User: How can a small protein grip a site that mixes exposed strands, charged side chains and a greasy, proline-rich tail? The target is a bacterial DUF4402 domain-containing protein, and the binder is an 83-residue minibinder.

Target: MLSFFAVVLSGLLWWAGTPARAAFAPTVALIPVSGIVTGQPESVKFSGQAQVSSELVLDTSKFNLPPAVILTFDLSGVSGTGSSSGAKYVAGGNGTNVYRRLVSADTVEITFPFTRGTTMSVSSAGLSSVRSGVVTFALSFDTNTGAITSGTANIAGPAFPY

Starting binder: MSERIKKIIEFFKSNKEYYPNVSYYYDKEEKLYRFVNSKELNPKIGSYLITEFAFDEDGDIVSLKQEFFDDKKELEEEVKKYK

In silico complex, binder last:
Amino acid sequence: MLSFFAVVLSGLLWWAGTPARAAFAPTVALIPVSGIVTGQPESVKFSGQAQVSSELVLDTSKFNLPPAVILTFDLSGVSGTGSSSGAKYVAGGNGTNVYRRLVSADTVEITFPFTRGTTMSVSSAGLSSVRSGVVTFALSFDTNTGAITSGTANIAGPAFPY
Amino acid sequence: MSERIKKIIEFFKSNKEYYPNVSYYYDKEEKLYRFVNSKELNPKIGSYLITEFAFDEDGDIVSLKQEFFDDKKELEEEVKKYK
Repeated sequence: MLSFFAVVLSGLLWWAGTPARAAFAPTVALIPVSGIVTGQPESVKFSGQAQVSSELVLDTSKFNLPPAVILTFDLSGVSGTGSSSGAKYVAGGNGTNVYRRLVSADTVEITFPFTRGTTMSVSSAGLSSVRSGVVTFALSFDTNTGAITSGTANIAGPAFPY
Repeated sequence: MSERIKKIIEFFKSNKEYYPNVSYYYDKEEKLYRFVNSKELNPKIGSYLITEFAFDEDGDIVSLKQEFFDDKKELEEEVKKYK
């Protein structure tokens, strides 16, 4: 049946694609973030706002499950200050996607890289000299739309040692 | 094994609050030490994750990836694939 192709619209449809057709644009929340990652060479105090988008999954071939969302996390608005040096640190992890069942309250933990300086840079040979921390999001959702209605985020955890 | 890899092993052993279930192995094909953590974030709503850290022989991190699950059995089955 030709609907395979009528689906470009879908290509997203299950595809593969994006679905992200205009009619289903994700909703976005700015979640305040704070916390301290301890460890060497110094502790880093983070603050700022994470941008979290939530896209309701409207078509799954297996509707025996509750509705779901795809969450995308962008930490570019989060920065840190070294406790000894006063230096700036930047967090990475932009664009991390997480598929979750849609529930009224959910917890998502993201391990994120960070490095000293004003721009996150990761070489193709690896994340040499990059440290990591953990941010835990506690998010509330409108279970009819998938929109994030409130949230908090705490950064913690010791950084990786060298 | 380098001194930095030994420190990474001790780091995970000393930080079980954040990394409660870590195992590691040496991937001979890629010459990487892979550390796999599994964690139950919130069993009431079925929030579980696996985090894999890969370090080269000098102890520099090469990759970090996470996978999320809402079924504990799926988590347990996936963890077995990292042995």

Model: It has to cover nonpolar surface while finding partners for the charges and backbone groups it shields from water. The target's strands present Arg100, Arg101 and Glu109, and its tail includes Pro158, Phe160, Pro161 and Tyr162. The starting binder meets the strands mainly with its own sheet, and the tail with its first helix and nearby residues. All structures and binding effects here are computed predictions, not measurements. Each step is compared with the parent sequence, meaning the best design so far.

User: What does Y19I do, in the loop after that helix?

Model: Predicted affinity is lower, so the parent stays. The binder's Tyr19 only grazes the target's Val134, and with isoleucine the complex cannot be modeled reliably. That faint contact explains little, though a β-branched residue may fit the loop poorly.

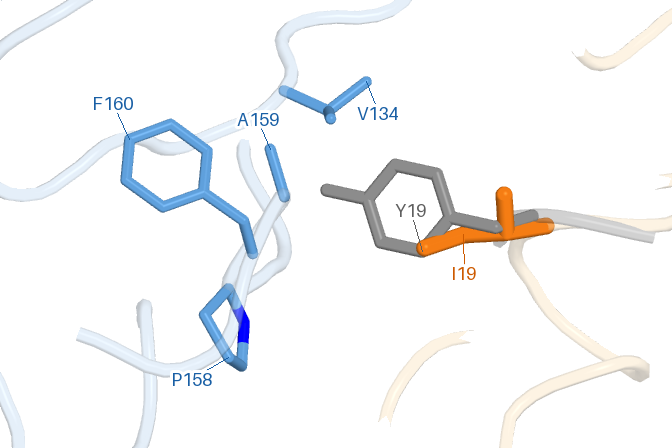
Y19I near target Val134, Pro158 and Phe160, with the old side chain gray, the new one orange and target residues blue. The close-ups each come from a single predicted structure, whose polar contacts are dashed; the text follows the consensus of the predictions, so the two can differ.

User: How about K7L+Q66V?

Model: The pair underperforms badly in silico and is dropped. The binder's Lys7 brushes the target's Pro161 and Tyr162, while Gln66, on its fourth strand, lies against Ile110 and hydrogen-bonds to Thr111. Valine cannot make those side-chain bonds, but the variant's placement is uncertain and neither mutation can be blamed alone.

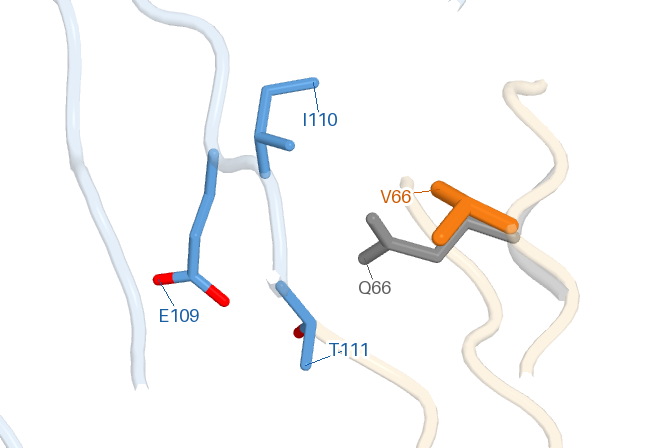
Q66V overlaid on the parent's pose, beside target Glu109, Ile110 and Thr111.

User: What happens with Y18H?

Model: Predicted affinity falls, and tyrosine stays. From its binder loop, Tyr18 covers the target's Ala156, Gly157 and Pro158 and hydrogen-bonds to the Gly157 backbone. Histidine yields no dependable binding geometry; its smaller, more polar ring may cover this stretch less well.

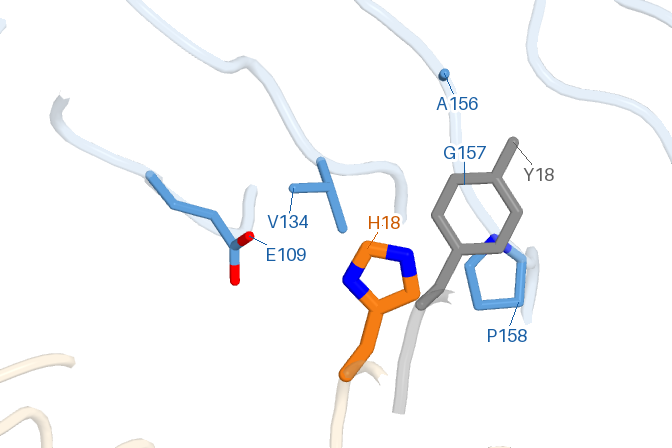
Y18H with target Ala156, Gly157 and Pro158.

User: And R4T+N15G?

Model: Predicted affinity is much lower, so both are discarded. The binder's Arg4, in the first helix, skims the target's Tyr162, and Asn15, just past the helix, rests on Pro158. The variant has no trustworthy placement. Threonine could weaken the helix and glycine could loosen the loop, but their effects are not separated.

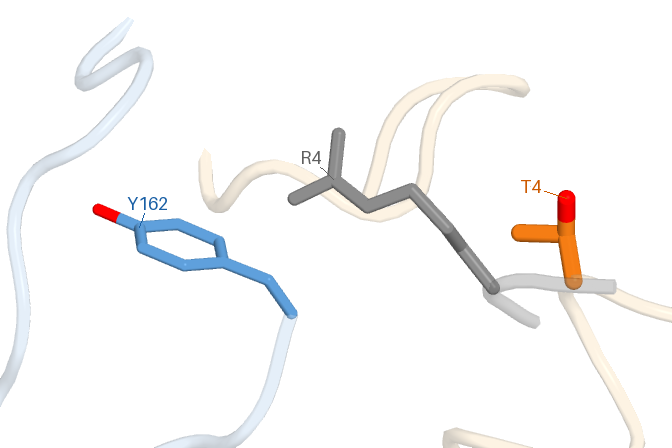
R4T overlaid on the parent's pose, near target Tyr162.

User: What about I45N+I61R, both in loops?

Model: This pair outperforms the parent by a wide margin in silico and becomes the new parent sequence. Ile45 touches the target's Asp106 and bonds to Arg101 through its backbone, whereas Asn45 meets Ala105 and hydrogen-bonds to its backbone. Ile61 lies against the target's Leu127 and Phe160, whereas Arg61 hydrogen-bonds to Ser132 and leans on Tyr162.

The binder's Leu41, Asn42 and Ser47 also gain contacts with the target's Thr107, while its Phe53 leaves Thr111. Polar groups may suit these loop sites better than isoleucine, although the credit belongs to the pair.

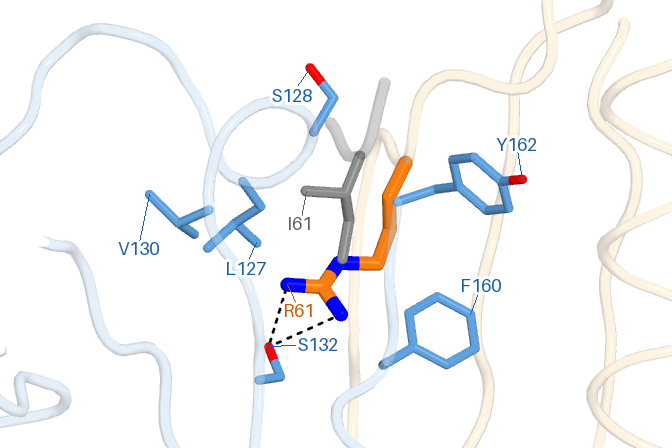
I61R among target Leu127, Ser132, Phe160 and Tyr162.

User: How does N15I fare?

Model: Predicted affinity drops sharply, and the mutation is rejected. The binder's Asn15 sits against the target's Pro158, while the isoleucine variant cannot be positioned with confidence. A greasy side chain might seem suited to proline, but asparagine may support a loop shape that neither isoleucine nor glycine holds well.

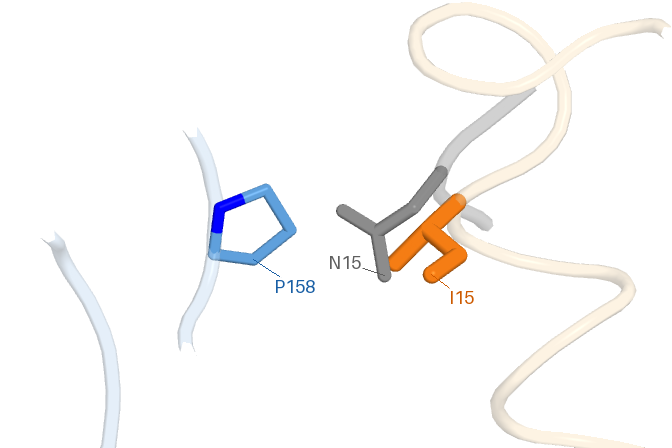
N15I overlaid on the parent's pose, next to target Pro158.

User: What comes of R61Y+F68Q?

Model: It underperforms heavily in silico, leaving the parent unchanged. Tyrosine replaces the arginine that bonds to the target's Ser132. On the binder's fourth strand, glutamine replaces a ring nestled against the target's Val98, Arg100 and Val108. Either loss could matter, and no reliable complex emerges to distinguish them.

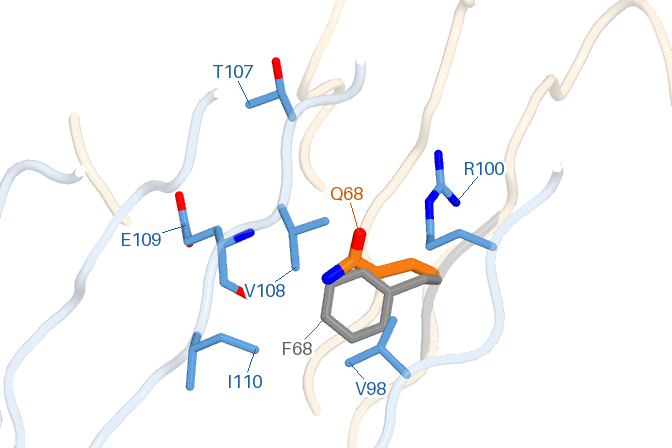
F68Q overlaid on the parent's pose, with target Val98, Arg100 and Val108.

User: And Y19F+L41E?

Model: Predicted affinity is far lower, so neither carries forward. The binder's Phe19 settles against the target's Phe160, which Tyr19 only brushes. On the second strand, Leu41 spans the target's Thr107, Val108 and Glu109. Glu41 stays against the last two, bonds to the Glu109 backbone and forms a salt bridge with Arg100.

The binder's Asn42 and Asn45 gain bonds to Asp106, but its Gly46 loses a backbone bond to Arg100, Ser47 no longer rests on Thr107, and Asp70 no longer rests on Arg101. An acid beside the target's Glu109, or the missing tyrosine hydroxyl, may cost more than the new bonds repay.

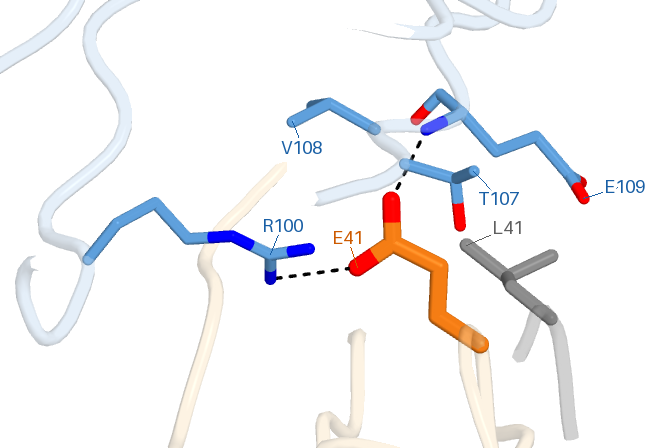
L41E with target Arg100, Thr107, Val108 and Glu109.

User: What does T51R do on the third strand?

Model: It outperforms the parent in silico and is carried forward. The binder's Thr51 has no lasting contact with the target, whereas Arg51 forms a salt bridge with Glu109 and lies along Thr111. Its length and positive charge probably let it reach an acid that threonine cannot. The binder's Tyr19 also settles against Val134 and Phe160.

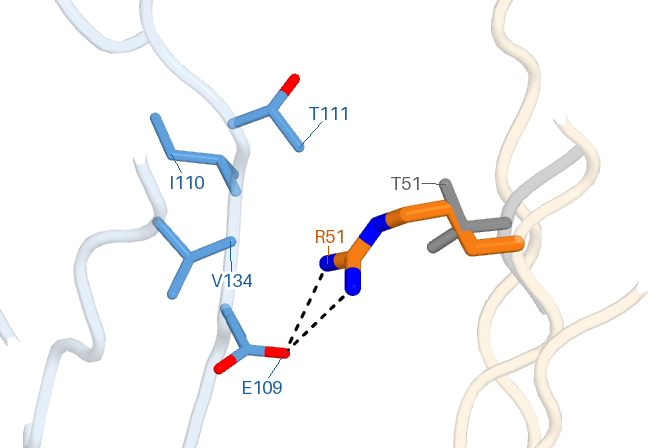
T51R beside target Glu109 and Thr111.

User: How does Y18W compare?

Model: Predicted affinity is lower, and Tyr18 is retained. Both rings cover the target's Ala156, Gly157 and Pro158. Elsewhere, the binder's Asn45 and Asp70 lose their bonds to Arg101, and its Gln66 loses a bond to the Glu109 backbone. The bulkier ring may shift the whole binder. With histidine also unfavorable, tyrosine seems the best fit of the three.

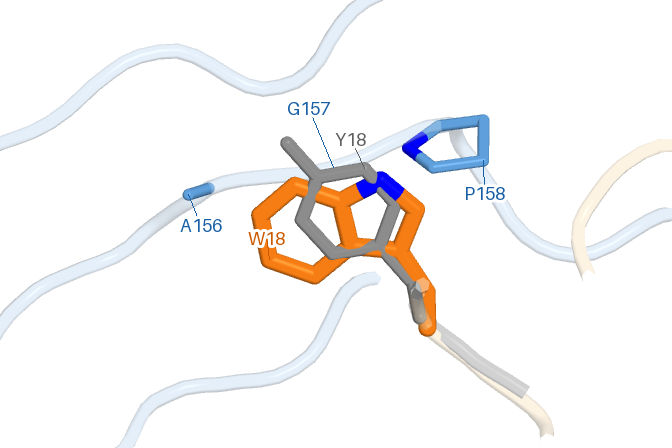
Y18W against target Ala156, Gly157 and Pro158.

User: What about I8E, in the first helix?

Model: It underperforms severely in silico and is set aside. The binder's Ile8 has no persistent target contact, and the glutamate variant has no credible placement, so contacts do not explain the result. A charge may disturb the helix's packing or sit badly near the target's nonpolar Pro161.

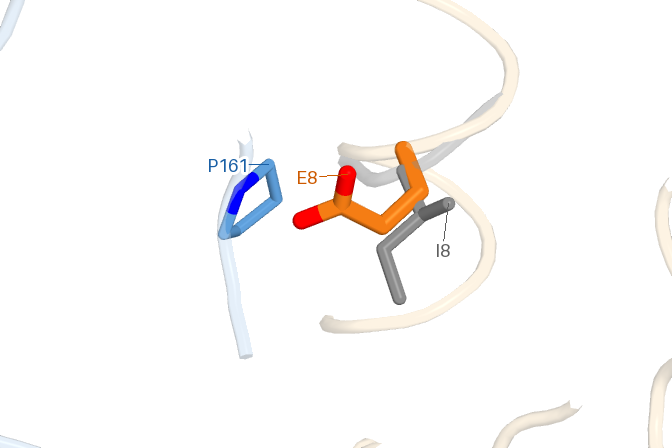
I8E overlaid on the parent's pose, near target Pro161.

User: And I8L+Q66V?

Model: Predicted affinity is essentially unchanged, so the parent stands. The binder's Leu8 reaches the target's Pro161 and Tyr162, while Val66 gives up glutamine's bond to the Glu109 backbone. Elsewhere, the binder's Arg4 meets Tyr162 and Ser47 bonds to Asp106, but Lys39 and Arg51 lose packing against Glu109 and Thr111, respectively. Gains and losses may cancel. Valine at 66 is tolerated in this setting, which cautions against blaming it for the K7L+Q66V result.

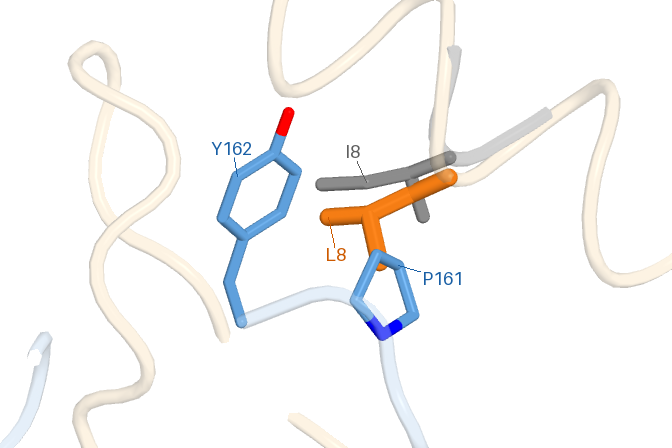
I8L with target Pro161 and Tyr162.

User: What is the effect of F68W?

Model: The variant underperforms in silico and is not kept. The binder's Trp68 still touches the target's Val98 and Val108, trades Arg100 for Ile110, and hydrogen-bonds to the Glu109 backbone. Meanwhile, the binder's Gln66 loses its own bond to that backbone. The larger ring may crowd its neighbor and fit the patch less well.

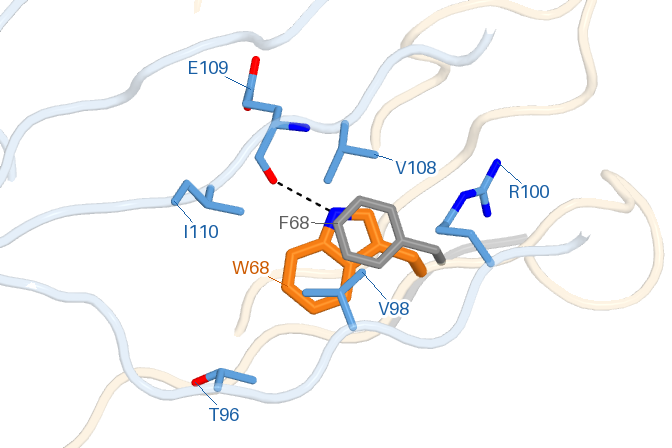
F68W among target Val98, Arg100, Val108, Glu109 and Ile110.

User: How about I8E+F68K?

Model: Predicted affinity is much lower, and the parent remains. No well-defined complex emerges. Lysine removes the binder's ring from the target's Val98 and Val108 and puts positive charge near Arg100, which looks unfavorable. However, I8E alone causes a large predicted loss, so this step says little about lysine.

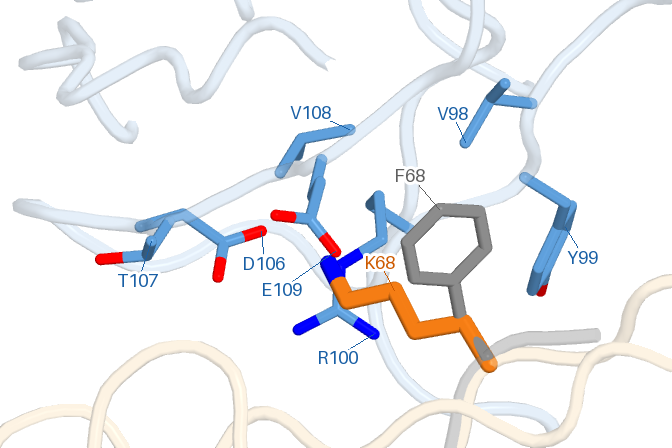
F68K overlaid on the parent's pose, by target Val98, Arg100 and Val108.

User: What do E52L+F68H do together?

Model: Predicted affinity is higher, making this the parent sequence. Position 52, on the binder's third strand, has no regular target contact as either glutamate or leucine. His68 preserves phenylalanine's contacts with the target's Val98, Arg100 and Val108 and adds a hydrogen bond to the Glu109 backbone. Unlike tryptophan, it does so without Gln66 losing its bond.

The binder's Arg4, Ile8 and Arg51 also gain contacts with Tyr162, Pro161 and Phe160, respectively. A compact ring that can hydrogen-bond plausibly suits this patch, but Leu52 may contribute through the binder's fold.

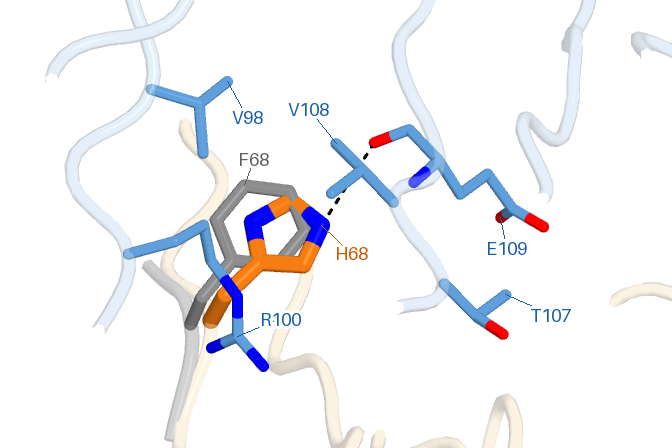
F68H with target Val98, Arg100, Val108 and Glu109.

User: And G46E+F53I, both on the third strand?

Model: It performs about the same in silico, so the parent is kept. The binder's Gly46 makes backbone bonds to the target's Arg100 and Arg101. Glu46 keeps the first and exchanges the second for a salt bridge, while the binder's Asn45 loses its backbone bond to Arg101. Ile53 touches the target's Phe160, as Phe53 does. The salt bridge may simply offset the lost bonds.

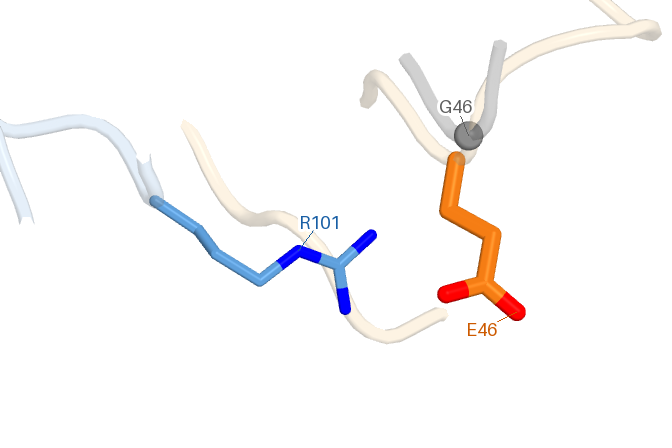
G46E beside target Arg101.

User: Which design comes out best overall?

Model: The one carrying I45N+T51R+E52L+I61R+F68H. Its predicted affinity is far higher than the starting binder's, and its interface is modeled with confidence.

Final binder: MSERIKKIIEFFKSNKEYYPNVSYYYDKEEKLYRFVNSKELNPKNGSYLIRLFAFDEDGDRVSLKQEHFDDKKELEEEVKKYK

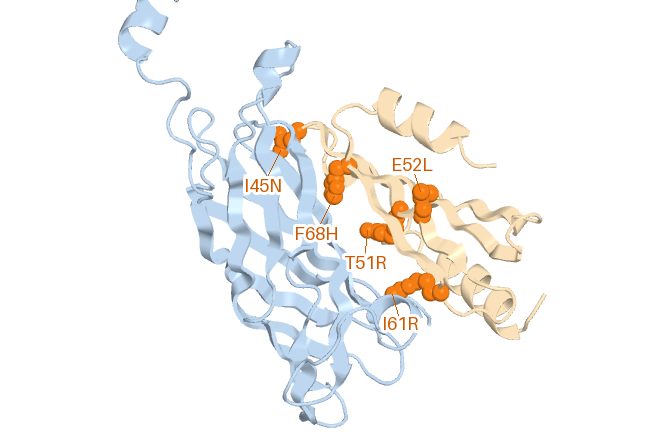
The final complex, with the target pale blue, the binder pale orange and side chains that differ from the start as orange spheres.

User: So what does this target want from a binder?

Model: The predictions favor nonpolar cover for the target's tail, from Pro158 to Tyr162, supplied by the binder's Ile8, Phe11, Tyr18, Tyr19 and Phe53. They favor keeping tyrosine at 18 and 19 and asparagine at 15, while aliphatic replacements at 8 and 53 appear tolerable within the pairs tried.

Along the target's strands, they favor positive charge facing Glu109, from the binder's Lys39 and Arg51, with nonpolar Leu41 alongside. The target's Arg100 and Arg101 are met by the binder's Asp70 and the backbone at 45 and 46. A compact ring at binder position 68 suits the target's Val98 and Val108, and polar Asn45 and Arg61 are favored as a pair.

They disfavor glutamate at binder position 8, isoleucine at 15 or 19, histidine at 18, and tryptophan at 18 or 68. An acid at 41 is also suspect, though it appears only with another mutation. A new salt bridge or hydrogen bond looks most useful when the surrounding contacts survive.